# Side-chain changes in a nanobody designed against ribosomal RNA large subunit methyltransferase H

## The starting interface

The starting design is a 122-residue nanobody (VHH) modelled against a largely helical surface of ribosomal RNA large subunit methyltransferase H from Epsilonproteobacteria. All structures and binding effects described here are computed and would need to be confirmed by experiment.

Target sequence: MQINIYSIAKKDAKYQALLEELCMQCKQFGVEIKILNLLPQAVLKAQKISSAKAQQSYTQTFLPYIALPTALNLILHPTGHNYDSQSFAKLIESQHIVQFFIGGAFGFEESFVRLGKSVSLSAMTFNHKIAKLVLCEQIYRALSILHSHPYHK

Starting nanobody: QVQLVESGGGMVQPGGSLRLSCAASGFTISKYFLSWVRRAPGKGPEWVSTIFSEDGTTYYADSVKGRFTISRDNAKNTLYLQMNSLKPEDTALYYCARFPNSELDDNPFAYWGQGTQVTVSS

Folding the sequences together gives this model.
Amino acid sequence: MQINIYSIAKKDAKYQALLEELCMQCKQFGVEIKILNLLPQAVLKAQKISSAKAQQSYTQTFLPYIALPTALNLILHPTGHNYDSQSFAKLIESQHIVQFFIGGAFGFEESFVRLGKSVSLSAMTFNHKIAKLVLCEQIYRALSILHSHPYHK
Amino acid sequence: QVQLVESGGGMVQPGGSLRLSCAASGFTISKYFLSWVRRAPGKGPEWVSTIFSEDGTTYYADSVKGRFTISRDNAKNTLYLQMNSLKPEDTALYYCARFPNSELDDNPFAYWGQGTQVTVSS
Repeated sequence: MQINIYSIAKKDAKYQALLEELCMQCKQFGVEIKILNLLPQAVLKAQKISSAKAQQSYTQTFLPYIALPTALNLILHPTGHNYDSQSFAKLIESQHIVQFFIGGAFGFEESFVRLGKSVSLSAMTFNHKIAKLVLCEQIYRALSILHSHPYHK
Repeated sequence: QVQLVESGGGMVQPGGSLRLSCAASGFTISKYFLSWVRRAPGKGPEWVSTIFSEDGTTYYADSVKGRFTISRDNAKNTLYLQMNSLKPEDTALYYCARFPNSELDDNPFAYWGQGTQVTVSS
């Protein structure tokens, strides 16, 4: 299984070691996680203009990646479907390519959210660095459930 | 059943123009997000352009902005790609694709046509 995580963010070293450890732990289940931080100049400019322009720039940035054939595209959104650990594991079970999309500070436009399945990690708001860490831990937990690994009790 | 059939490809000289068509059946094109994606020889897929459902908002890859125009004719249920000022690097197999719309159903699959070949060479 291939899992790609795309986020509107600059690269950040603060949690990189923890992210790499979680990604390495997922390899024991035959799963590769790739994290791609995207912050093109067009996004930076759009964020200074308006929330609508910012959201459109996130769409423009992610369209090249969401077009992959046979991928399950999961869009992180506060009002998305809230999965428990068992149902999240079932969501990604038997998928060849799974892709997660994490928007910038202004969130996604509604039309972009409709391109995939909306997922909420929590009713609470996380900054993008913490959201990636939470997502990677939940992926590892989901894989542990699918493989009866004792990480999930 | 959902079908997408591309046509209008061919050979053209650099600087020339072509118009690609994608005839859709089994769904209403204005209800879905539609894209053109191309695959050059020995390369992976490259997103070209998308037209959004309902409002018809359009997006383009930087490599084609100002040269290519995506459009649709809802009465004919057909998607178009007008390609102007063609370059040798535009040589590829061009596919149209229908993306999911989670507001309409839970089907997570994109649907693809067979592709139409565009060759830009002297």

Numbering runs sequentially along each chain and follows no antibody scheme.

On one side of the site, the binder's framework residue W47 and CDR2 residues T50, F52 and Y59 gather around target L63, while binder Y60 makes a backbone hydrogen bond to target Q60. On the other, F33 of CDR1 lies against target S111, R114 and L115. In CDR3, F99 touches target A67 and L115, S102 and E103 engage target R114, and P108 meets target L72. Framework W112 rests on target P69.

Each mutant is compared with the template, meaning the best design so far, which is initially the starting nanobody.

## CDR2 and the helix around target L63

Y59I is predicted to lower affinity sharply. The binder's tyrosine lies along target T59, Q60 and L63 and hydrogen-bonds to target E109, whereas the isoleucine mutant cannot be placed reliably on the target. A shorter, branched side chain presumably replaces neither the flat ring nor its hydroxyl.

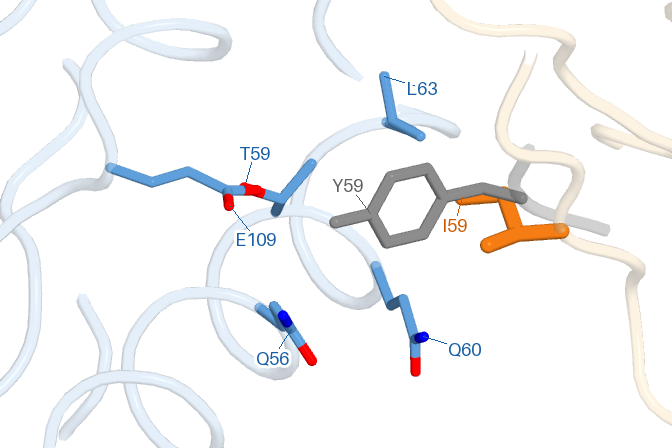
Y59I beside target Q56, T59, Q60, L63 and E109, with the old side chain in gray, the new one in orange and target residues in blue. Each close-up shows one of several predicted models, with close polar atoms joined by dashes; the discussion ignores those that don't recur across predictions.

For F52W, the prediction is a neutral change. Phenylalanine touches target T59, L63 and S111, of which tryptophan keeps only S111. Binder F99 picks up target L63, while binder F33 loses target R114. The larger ring appears to rearrange the packing without benefit, and the template keeps F52.

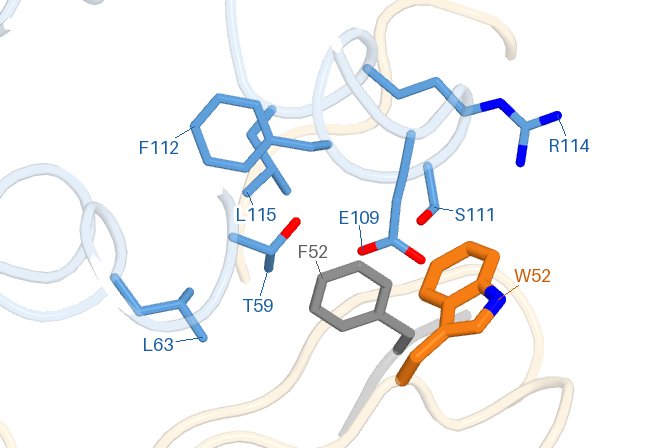
F52W with target T59, L63, E109, S111, F112, R114 and L115.

Y59D is likely a major setback. No dependable binding arrangement emerges for this mutant. Aspartate removes the ring that covers target T59, Q60 and L63, and it may also be repelled by target E109, the tyrosine's hydrogen-bond partner.

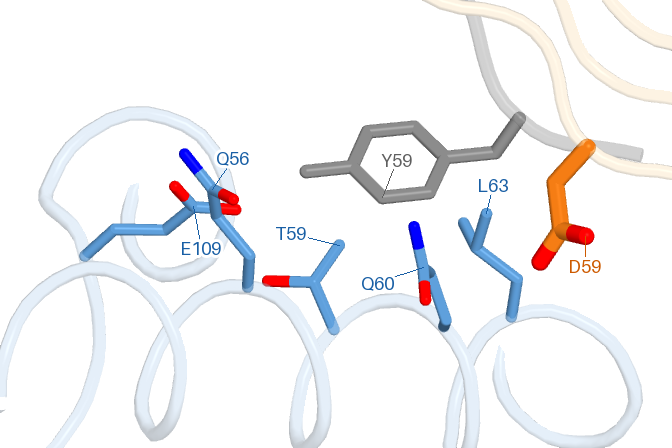
Y59D with target Q56, T59, Q60, L63 and E109.

## CDR3 at target R114

E103Y probably makes little difference to binding. Tyrosine gives up the glutamate's salt bridge to target R114, but still lies against that arginine and adds a hydrogen bond to target E110. One polar interaction may offset the other, and the change is not adopted.

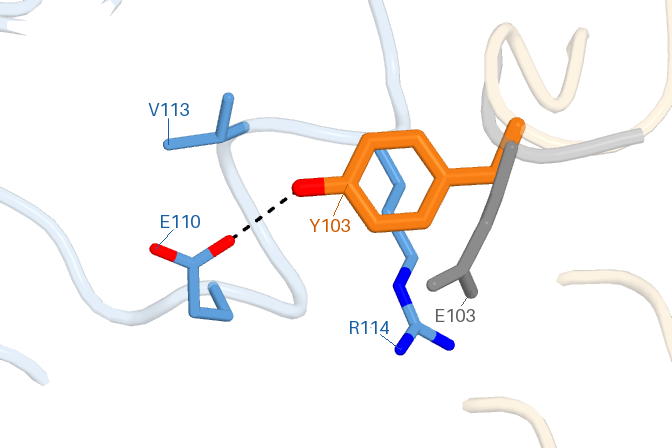
E103Y with target E110, V113 and R114.

N101E lowers the computed affinity. Asparagine only grazes target R114, whereas glutamate packs against it and forms a salt bridge. Binder E103, however, loses its own bridge to that arginine. The two nearby carboxylates seem to compete for one partner, so the added charge may carry a cost with little return.

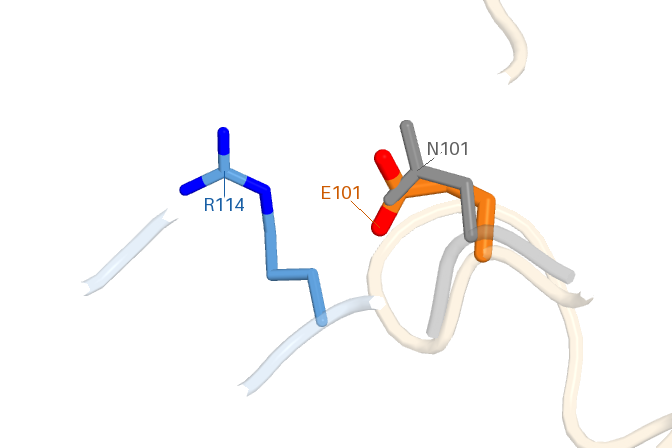
N101E with target R114.

The modelled result for E103Q is neutral. Glutamine stays against target R114 with a hydrogen bond in place of the salt bridge, and binder F52 loses touch with target T59 and L63. Together with E103Y, this suggests that binder position 103 does not need a negative charge. The template retains glutamate.

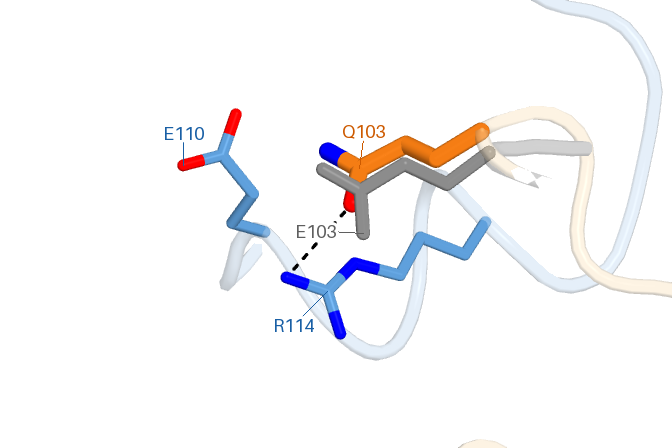
E103Q with target E110 and R114.

## CDR1 and CDR2 over target L115 and L63

F33R is likely a severe setback. Phenylalanine covers target S111, R114 and L115, but with arginine the model finds no trustworthy placement for the binder. A positive charge plausibly suits neither the nonpolar leucine nor the target's own arginine.

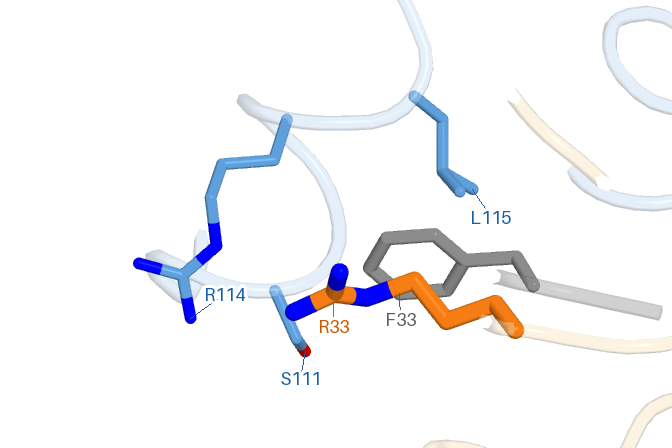
F33R with target S111, R114 and L115.

Y59H probably impairs binding, though less than Y59I or Y59D. The complex is again too uncertain to show which contacts survive. Histidine's flat ring may partly imitate tyrosine against target T59, Q60 and L63, but all three replacements are smaller and lack its far-reaching hydroxyl. Y59 stays.

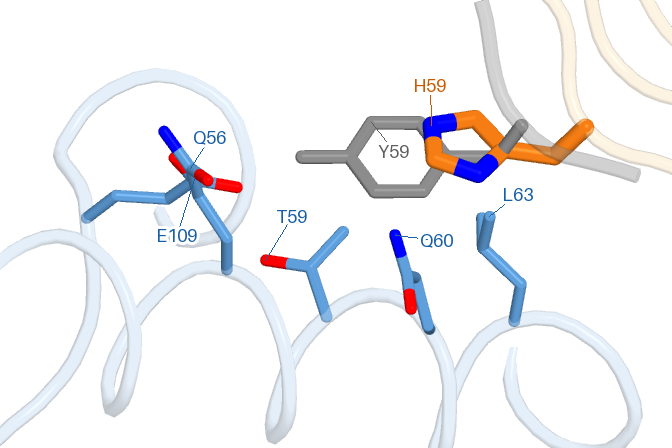
Y59H with target Q56, T59, Q60, L63 and E109.

T50Y causes a large drop in predicted affinity. The small threonine sits against target L63, and the tyrosine mutant yields no convincing complex. Because binder W47, F52 and Y59 already surround that leucine, there may be no room for another ring.

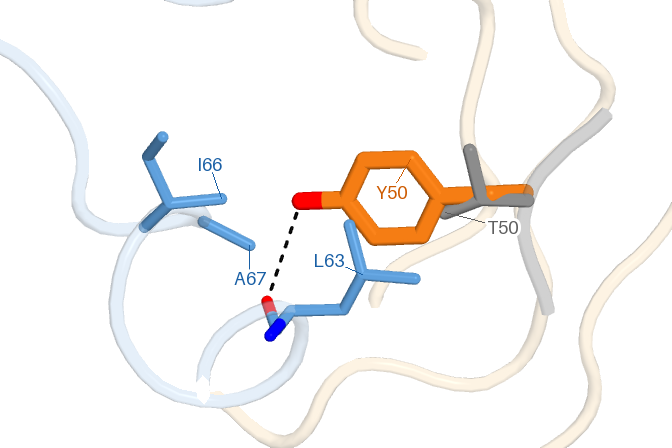
T50Y with target L63, I66 and A67.

## The target surface from L63 to P69

For A110H, the prediction is an improvement. Alanine makes no lasting contact with the target, whereas histidine hydrogen-bonds to the backbone of target I66 and lies against target A67 and P69. Binder F99 also gains target I66, although binder F33 loses target R114 and binder F52 loses target L63. A ring that can both pack and hydrogen-bond seems well suited to this helix end. The A110H mutant becomes the template.

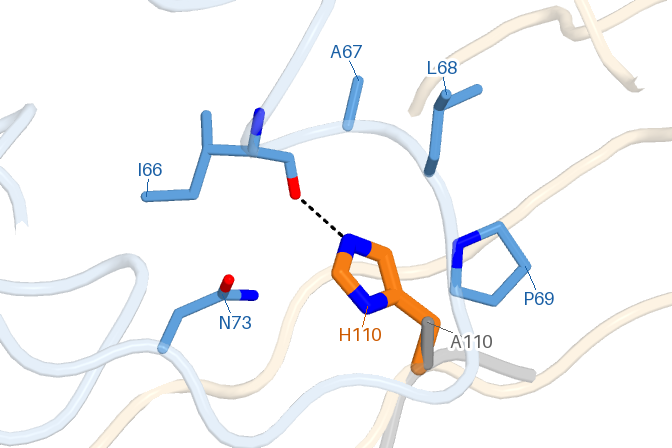
A110H with target I66, A67, L68, P69 and N73.

T50Q is likely a setback relative to this new template. Glutamine touches target L63, as threonine does. Elsewhere, binder F33 regains target R114 and binder P108 loses target L72. These contacts do not clearly explain the result, but both larger residues tried at position 50 fare worse, consistent with limited space. T50 is retained.

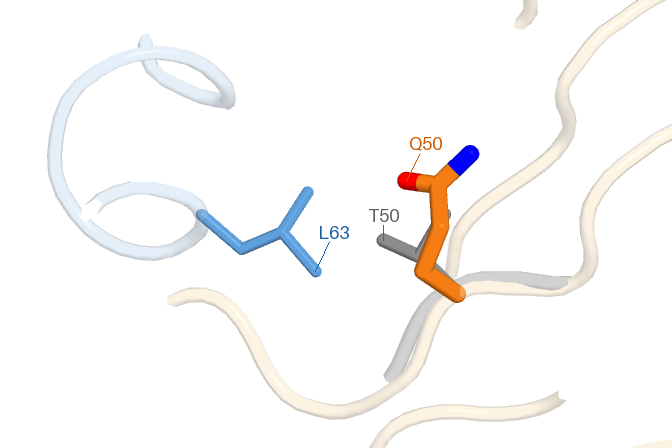
T50Q with target L63.

S35A probably leaves binding about where it is. This CDR1 serine only brushes target A67, and alanine has no persistent target contact. The hydroxyl appears to contribute little, and the template is unchanged.

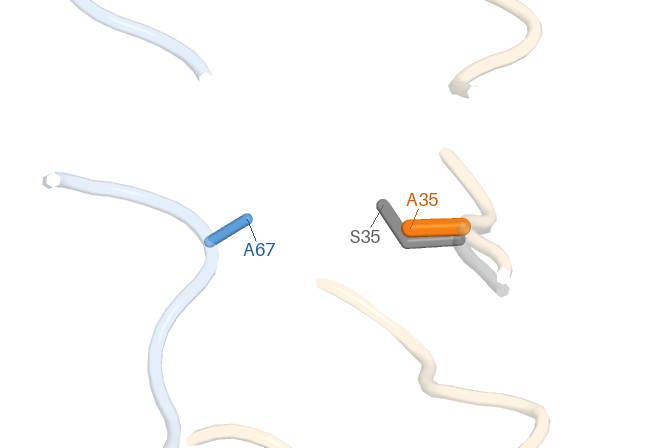
S35A with target A67.

## CDR3 between target L115 and the P69 loop

F99L raises the predicted affinity. Leucine keeps the phenylalanine's contacts with target A67 and L115 but drops target I66, while binder S102 now packs against target R114. A smaller hydrophobic side chain may let CDR3 settle more comfortably, though the contacts alone do not establish this. F99L joins A110H in the template.

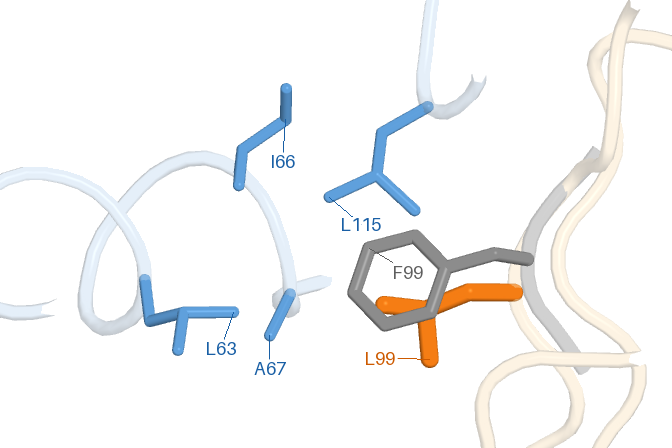
F99L with target L63, I66, A67 and L115.

The computed result for P100Y is a further improvement. Proline touches target L115, and tyrosine extends that contact to target G116. The framework also engages more of the target: binder P45 meets target P69, and binder W112 gains target A67 and L68. The benefit could come from the ring's added surface, from freeing the backbone of proline's constraint, or from both. P100Y is carried forward.

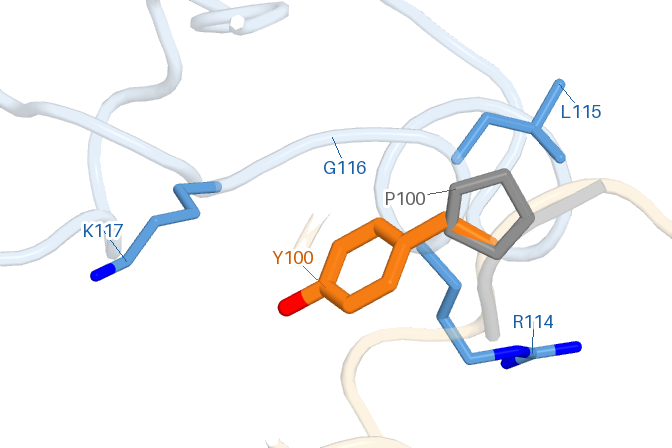
P100Y with target R114, L115, G116 and K117.

F109R is likely a wash. Phenylalanine rests on target A71, whereas arginine finds no stable partner on the target, and binder F52 regains target T59. The contact with target A71 appears dispensable, but with no predicted gain the template keeps F109.

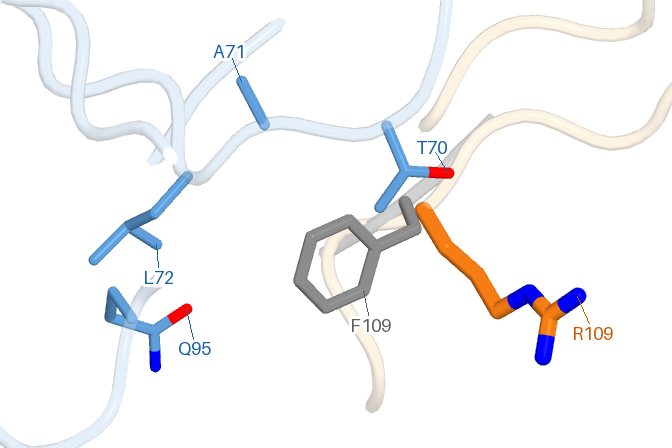
F109R with target T70, A71, L72 and Q95.

## The interface as a whole

The best design is F99L/P100Y/A110H. It is predicted to bind far better than the starting nanobody, and its interface is modelled with confidence.

Final nanobody: QVQLVESGGGMVQPGGSLRLSCAASGFTISKYFLSWVRRAPGKGPEWVSTIFSEDGTTYYADSVKGRFTISRDNAKNTLYLQMNSLKPEDTALYYCARLYNSELDDNPFHYWGQGTQVTVSS

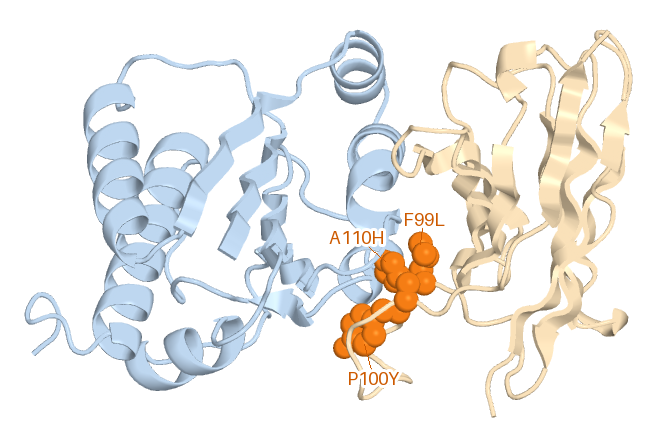
The final complex, with the target in pale blue, the binder in pale orange and the side chains changed by F99L/P100Y/A110H as orange spheres.

The predictions favor a binder that covers the nonpolar surface formed by target L63, A67, P69 and L115, with hydrogen bonds to target Q60, I66 and R114. Around target L63, they favor tyrosine at binder position 59 and a compact residue such as threonine at 50, alongside framework W47. The hydrogen bond from binder Y59 to target E109 is absent from the final model, so the ring's packing may be its more lasting contribution. Against target S111 and L115, phenylalanine is strongly preferred to arginine at binder position 33.

The predicted gains lie in CDR3: a medium-sized hydrophobic leucine at 99, a tyrosine at 100 that spans target L115 and G116, and a histidine at 110 that reaches the backbone of target I66. Binder positions 35, 52, 103 and 109 tolerate the changes tried without benefiting from them. The predictions argue against shortening binder Y59, enlarging binder T50, placing a positive charge at binder position 33, or adding a second acidic residue at 101 while binder E103 already pairs with target R114.